# Mutating a minibinder against an Algimonas response regulator

Here is the target, a response regulator from Algimonas, or possibly one domain of it: MMTETNKKQRLRVIVVEDDAFIALDIEDVLLGADFDVIGCFSNVNDTLALLDQTRPDFALLDYNLGKETSVPIARRLLTLSIPFMFLSGQTRDVVLEDFDDEYPVMGKPFRPSQLISEVETLVQT

And here is the starting minibinder, 84 residues long: SRRLLEAYANVRREIKEALERAPLNEEEMKRVLREILLKYLYNAGFATEEEIDRFVEEFAPEYLEPDFNPYGLAEFFQEIMARQ

Structure prediction before any mutation:
């Protein structure tokens, strides 16, 4: 009998991060945990363009993208009912005031196992 | 650049492989990290031996911590990229 686990697809994740080395770090952690990283983006516009064409299961959003924040992406993800988490070197309070909502924020630098555990919790609920 | 990003990926991979082979003490970690960085940064002309030695002395202890993503390496490569 074929088990349901043999048909389970990897969860599809996008990463939004403007630093190429940090993006590689995040991608390595996610791939090591068997996620399918379907896109890595450095800015709001490229991310929104992908969201117009496909639906990821989860998004990781660096709050600070240089000249802009990822808040517009987070708002689009809310309208699409796609779970996400902010990553930030800034305090949780700063991120949540700008976003004007309660949502998960993880500090940078992050522990890989903590990141994966929180992602798995969010996408399962 | 693409060459520097490729070097970053190779350095990360070789550090991970070294840590998977055996537990290392601090002196062993400094030696391994130095060898890897010489291979991918010094030999390619991206960094001097002095810059590599300073990085190794400062950041090698972080690699002894399990489940830590040491942002020090990313910062080192960011500085190199900024001067390319």
């Amino acid at each position: 009998m074929m088990t349901e686990t043999n048909k389970k697809q990897r969860l599809r994740v996008i990463v939004v991060e403007d630093d190429a080395f940090i993006a590689l770090d995040i991608e390595d952690v996610l791939l090591g945990a068997d996620f399918d990283v379907i896109g890595c983006f450095s800015n709001v516009n490229d991310t929104l363009a992908l969201l117009d064409q496909t639906r990821p299961d989860f998004a990781l959003l660096d709050y600070n993208l240089g000249k802009e924040t990822s808040v517009p992406i987070a708002r689009r993800l809310l309208t699409l009912s796609i779970p996400f988490m902010f990553l930030s070197g800034q305090t949780r309070d700063v991120v949540l005031e700008d976003f004007d909502d309660e949502y998960p924020v993880m500090g940078k630098p992050f522990r890989p196992s903590q990141l994966i555990s929180e992602v798995e919790t969010l996408v399962q609920t | 650049s693409r060459r520097l990003l490729e070097a970053y990926a190779n350095v990360r991979r070789e550090i991970k492989e070294a840590l998977e082979r055996a537990p290392l003490n601090e002196e062993e970690m400094k030696r391994v990290l130095r060898e890897i960085l010489l291979k991918y940064l010094y030999n390619a002309g991206f960094a001097t031996e002095e810059e590599i030695d300073r990085f190794v002395e400062e950041f090698a202890p972080e690699y002894l911590e399990p489940d830590f993503n040491p942002y020090g390496l990313a910062e080192f490569f960011q500085e190199i990229m900024a001067r390319q």

The target's site combined a helical stretch, where exposed F21 lay near acidic D19, D25 and D28, with the segment from K108 to S113. The binder met it with helix 1, helix 4 and the loop before helix 4.

Every structure and binding effect here is a prediction model's educated guess, and none was measured. In each round, a script mutated the best design so far, which we'll call the baseline.

## Round 1: L5M and Y8E

We began on binder helix 1. L5 rested against target A20, F21 and L24, while Y8 touched F21, L24 and D25 and hydrogen-bonded to D25.

L5M with Y8E weakened predicted binding sharply, leaving no reliable pose. Glutamate probably suited this spot poorly, removing a ring and bringing negative charge near D25, though L5M may have contributed.

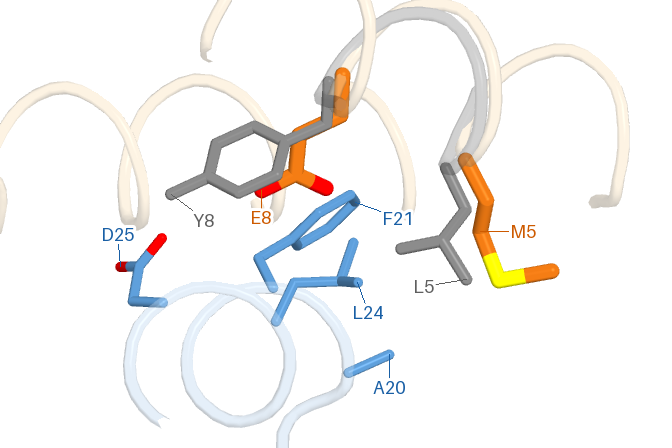
Y8E and L5M, overlaid on the baseline pose by target A20, F21, L24 and D25, with old side chains gray, new ones orange and target residues blue. In every panel, a dashed line is a polar contact in that particular model; the discussion ignores those that don't recur across predictions.

## Round 2: R12H and N69I

Binder R12 formed salt bridges with target D25 and D28, and N69 grazed P109, F110 and P112.

With R12H and N69I, binding was likely to be poorer. I69 settled against D25, F110 and P112, but H12 hardly reached the aspartates. The added packing apparently could not replace arginine's reach and charge.

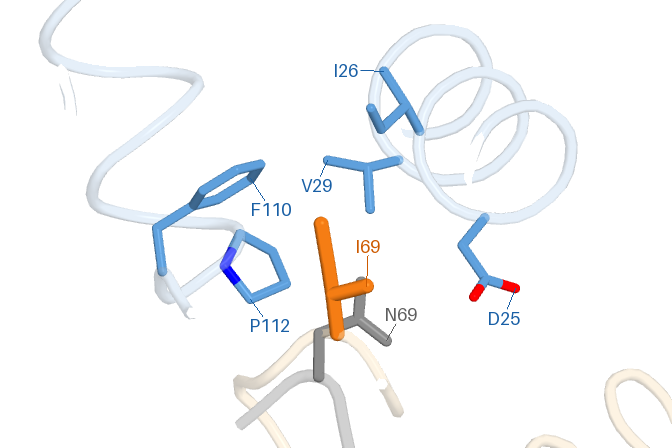
N69I with target D25, F110 and P112.

## Round 3: Y8K and Y71W

Now both tyrosines changed: binder Y8, on target F21, L24 and D25, and Y71, nestled against I22, K108, P109 and F110.

The predicted verdict was severe impairment. No dependable pose emerged. Lysine's charge might have suited D25, but perhaps the ring mattered more, or tryptophan was too bulky.

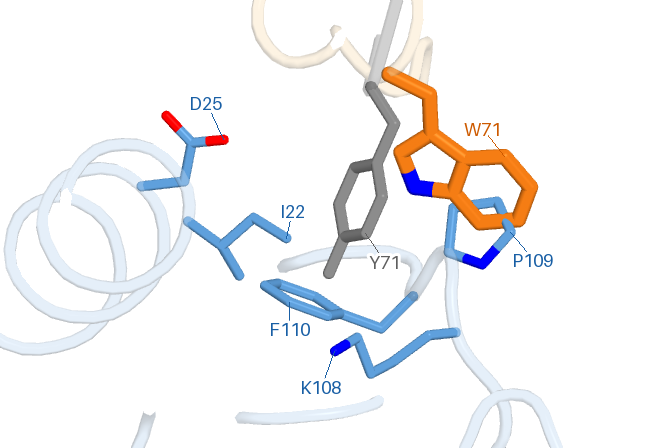
Y71W, overlaid on the baseline pose near target I22 and K108 to F110.

## Round 4: Y8H and M81L

Binder Y8 and M81 both touched target F21, from different helices.

Y8H with M81L greatly weakened predicted binding, and the model could not place the binder confidently. Histidine's smaller, more polar ring may have been a poor substitute for tyrosine's.

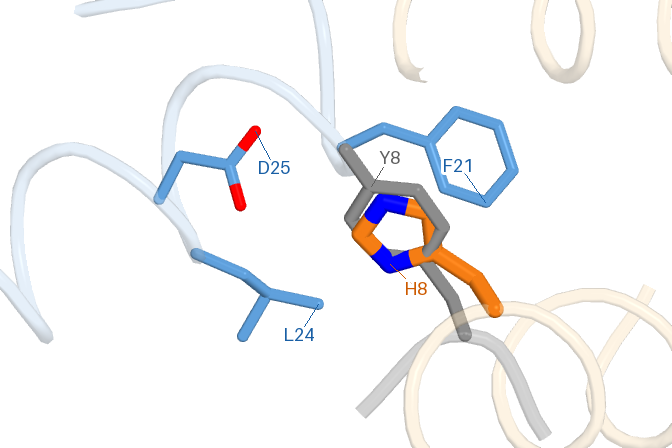
Y8H beside target F21, L24 and D25.

## Round 5: F59H and Q78N

Binder F59, in helix 3, had no consistent target contact. Q78 lay against target D19 and F21, hydrogen-bonding to D19.

With F59H and Q78N, binding was likely to be better, and this became the baseline. N78 kept the hydrogen bond and the F21 contact but no longer pressed against D19, while H59 stayed off the interface. The shorter amide may have fitted more neatly, although neither mutation was tested alone.

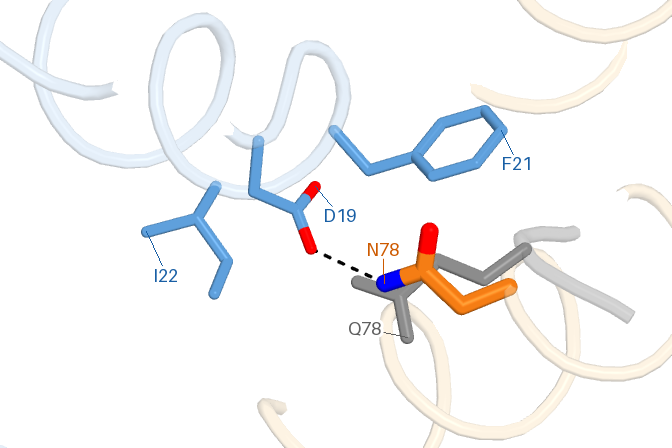
Q78N with target D19, F21 and I22.

## Round 6: Y8L and D67S

Binder Y8 sat by target F21 and D25. In the loop, D67 hydrogen-bonded to the side chain and backbone of target S113 and, through its own backbone, to R111.

For Y8L with D67S, the computed verdict was heavy impairment, without a trustworthy pose. Leucine offered no flat ring and serine no carboxylate, so both ends of the interface may have loosened.

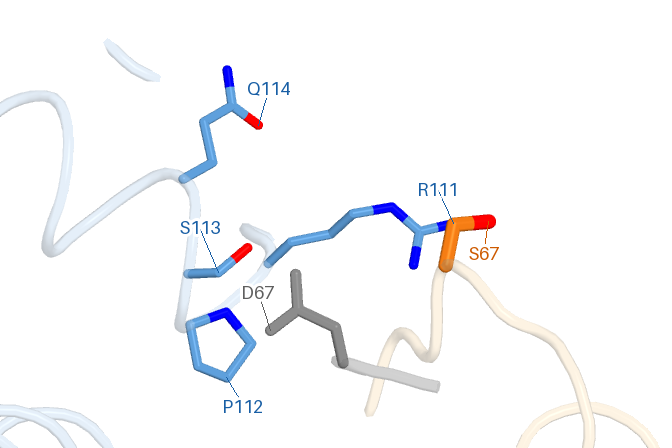
D67S, overlaid on the baseline pose by target R111 to Q114.

## Round 7: Y8I and A74V

Binder Y8 again changed, along with A74, which only brushed target F21, I22 and D25.

Y8I with A74V weakened predicted binding drastically. The pose became uncertain. Both newcomers were beta-branched, which helices tend to dislike, and isoleucine presumably could not cover F21 as a ring did.

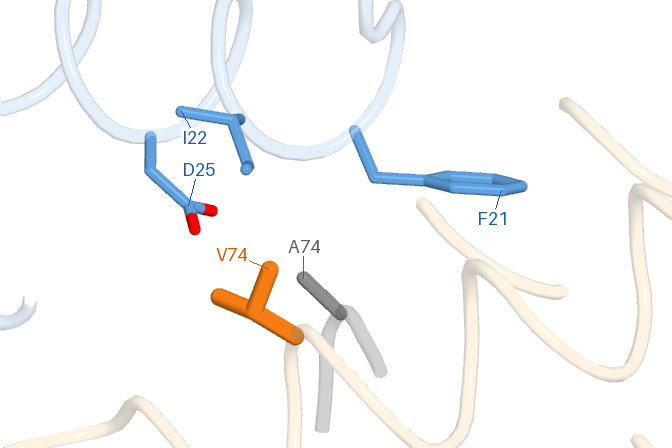
A74V, overlaid on the baseline pose near target F21, I22 and D25.

## Round 8: F77L and N78I

On binder helix 4, F77 and N78 both leaned on target F21, and N78 hydrogen-bonded to D19.

Given F77L and N78I, binding was expected to be far poorer. No convincing pose remained. Losing an aromatic neighbor for F21, a polar partner for D19, or both could explain it.

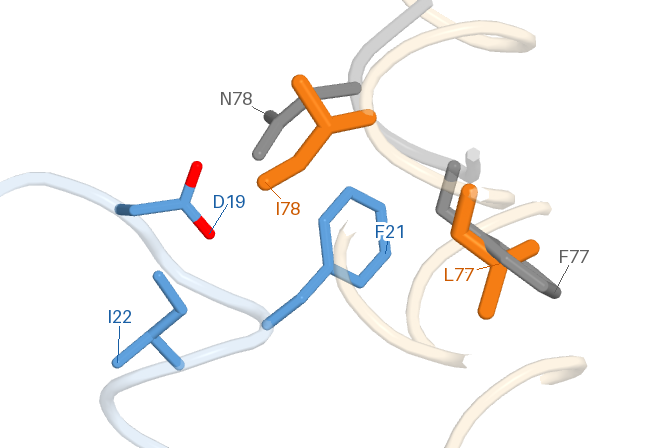
N78I and F77L by target D19, F21 and I22.

## Round 9: R12Y and Y71I

Binder R12 paired with target D25 and D28, while Y71 spanned I22 and K108 to F110.

For R12Y with Y71I, the predicted verdict was impairment. Y12 hydrogen-bonded to D28, and binder K16 gained a salt bridge there, but arginine's bridges were gone. I71 held only I22 and P109, suggesting it was too small for this surface.

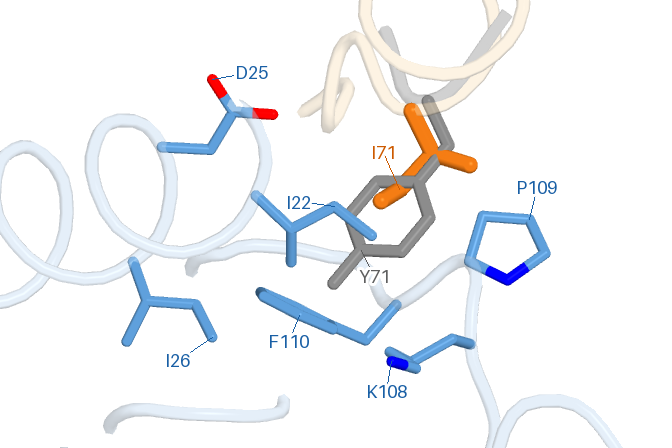
Y71I with target I22, K108, P109 and F110.

## Round 10: L5I and A74L

Binder L5 covered target A20, F21 and L24, whereas A74 scarcely met the target.

L5I with A74L weakened predicted binding. L74 gained packing against F21 and I22, but I5 retained only A20. Moving the branch point probably cost helix 1 useful contact, or L74 crowded the interface.

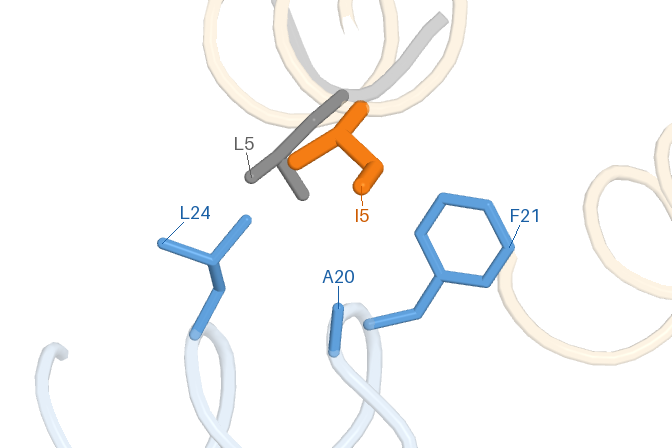
L5I beside target A20, F21 and L24.

## Round 11: P70M and M81L

Binder P70, in the loop, made no lasting target contact, and M81 rested on target F21.

With P70M and M81L, binding was likely to be better, and both were carried forward. M70 only skimmed D25, and L81 skimmed F21. Elsewhere, binder R12 now packed against D28, and K16 formed a salt bridge with it, so the benefit may have been indirect. The result also pointed to Y8H as the trouble in round 4.

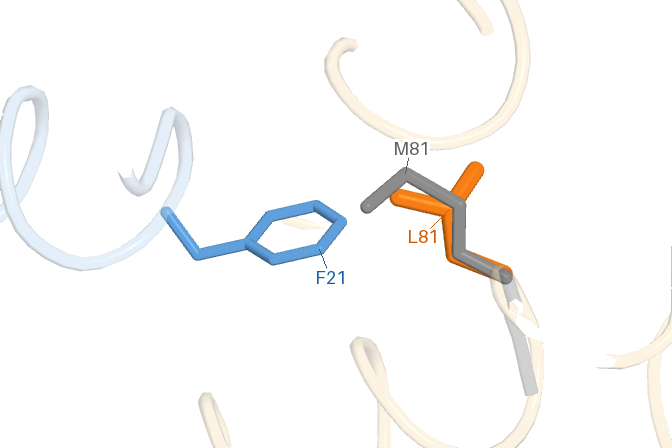
M81L next to target F21.

## Round 12: L4Q and N69A

Binder L4 lay against target F21, and N69 now hydrogen-bonded to the backbone of F110.

For L4Q with N69A, the computed verdict was major impairment. Q4 hardly met F21, and A69 lost the hydrogen bond. Binder M70 picked up I26, F110 and P112, but hydrophobic contact there seemingly could not offset those losses.

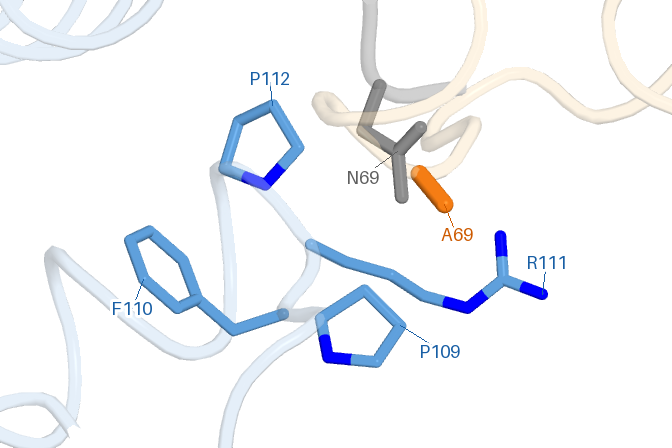
N69A with target P109 to P112.

## Round 13: Y71W and N78R

Binder Y71 lay across target I22 and K108 to F110, while N78 engaged D19 and F21.

Y71W with N78R weakened predicted binding. Yet W71 kept tyrosine's partners, R78 formed a salt bridge with D19, and binder L81 packed against F21. The contacts did not explain the decline. The surviving pose did suggest that Y8K had driven round 3's result.

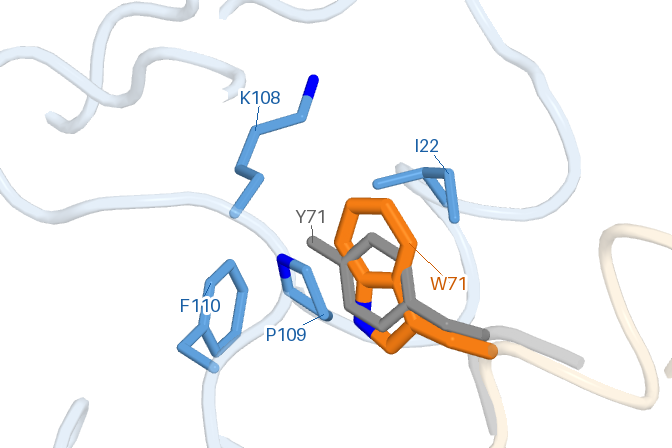
Y71W against target I22 and K108 to F110.

## Round 14: F77Y and N78Q

Binder F77 and N78 flanked target F21, with N78 also bonding to D19.

With F77Y and a return to glutamine at 78, binding was likely to be poorer. Both still touched F21, and Q78 kept the hydrogen bond while pressing on D19 again. That fitted a preference for asparagine, although Y77's hydroxyl could equally have been responsible.

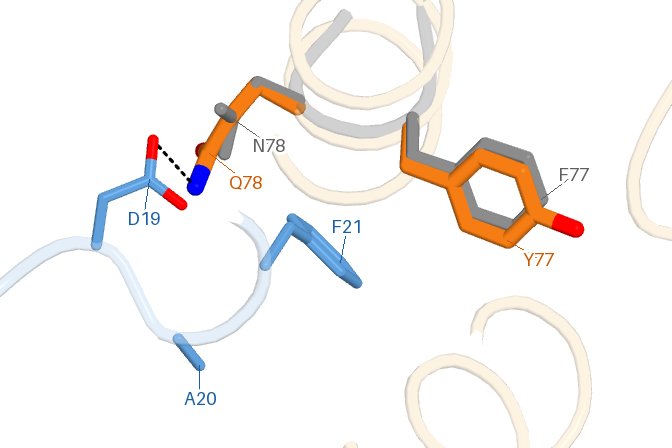
N78Q and F77Y by target D19, A20 and F21.

## Round 15: H59E and E65P

Binder H59 lay off the interface, and loop residue E65 just brushed target R111.

For H59E with E65P, the predicted verdict was impairment. Neither new residue held a target contact, and binder N69 lost its bond to the F110 backbone. Proline may have reshaped the loop.

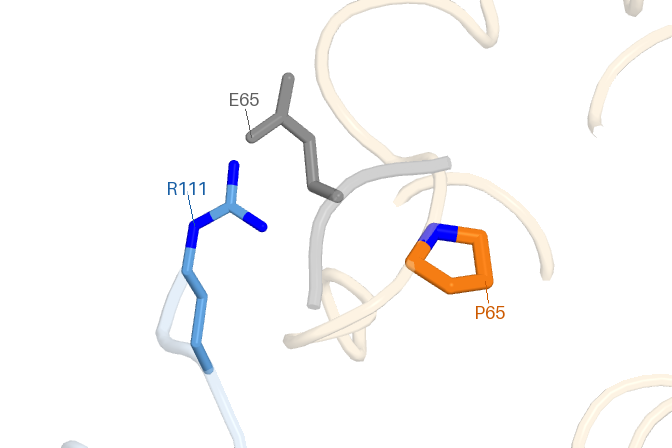
E65P near target R111.

## Round 16: Y8F and R12M

Binder Y8 touched target F21 and hydrogen-bonded to D25. R12 lay along L24, D25 and D28, forming salt bridges to the aspartates.

Y8F with R12M had essentially no effect on predicted binding, and the baseline stayed. F8 packed against F21 and L24, and M12 covered arginine's old partners. The polar bonds vanished, so the six-membered ring and a long, flexible chain apparently supplied much of what mattered.

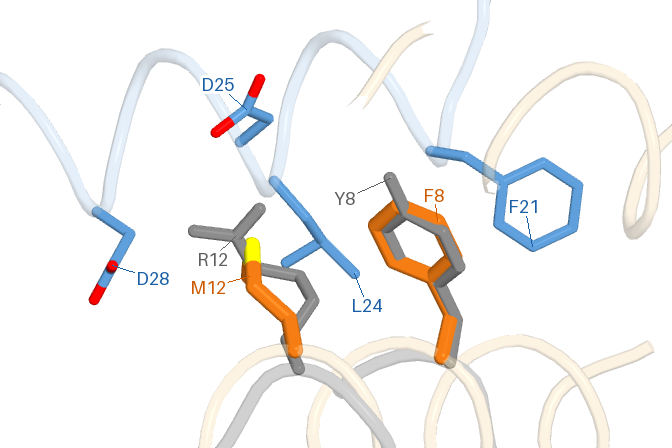
R12M and Y8F with target F21, L24, D25 and D28.

## Round 17: D67E and F77Y

Binder D67 hydrogen-bonded to target R111 and S113, and F77 rested on F21.

With D67E and F77Y, binding was expected to be much poorer. E67 kept its hydrogen bonds and added P112, Y77 stayed on F21, and binder M70 reached F110. However, N69 lost its bond to F110, and R12 its packing against D28. The longer acid may have displaced the loop, though F77Y shared the suspicion.

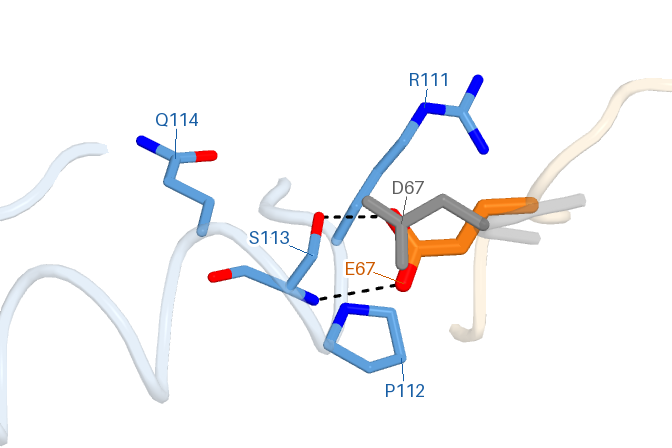
D67E with target R111 to Q114.

## What the target wants from a binder

The best design came from round 11 and carried F59H, P70M, Q78N and M81L. Its interface was confidently modelled, and its predicted binding was far better than at the start: SRRLLEAYANVRREIKEALERAPLNEEEMKRVLREILLKYLYNAGFATEEEIDRFVEEHAPEYLEPDFNMYGLAEFFNEILARQ

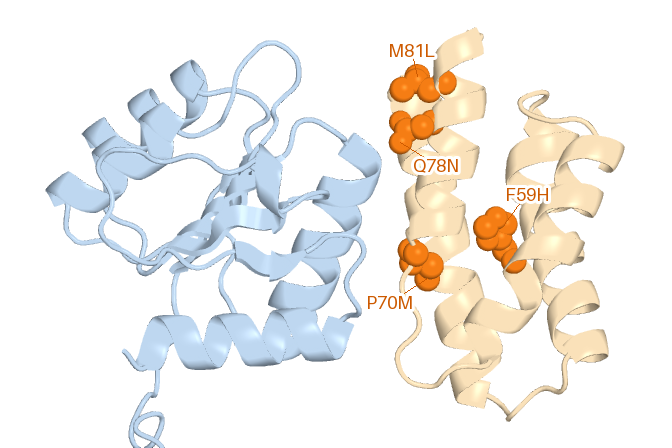
The final complex, with the target pale blue, the binder pale orange and side chains that differ from the start as orange spheres.

Remember that mutations came in pairs, so individual preferences are inferences. The predictions favor surrounding target F21 with hydrophobic binder residues: L4, L5, F77 and especially tyrosine or phenylalanine at 8. Position 12 appears to need a long, flexible side chain, with R12 and K16 complementing the target's acidic patch and methionine tolerated at 12 alongside F8.

They also favor binder N78 facing target D19, Y71 spanning I22 and K108 to F110, and a loop that lets D67 and N69 hydrogen-bond to F110, R111 and S113. They argue against charged, aliphatic or histidine replacements at 8, tyrosine at 77, and trading the loop's hydrogen bonds for extra packing.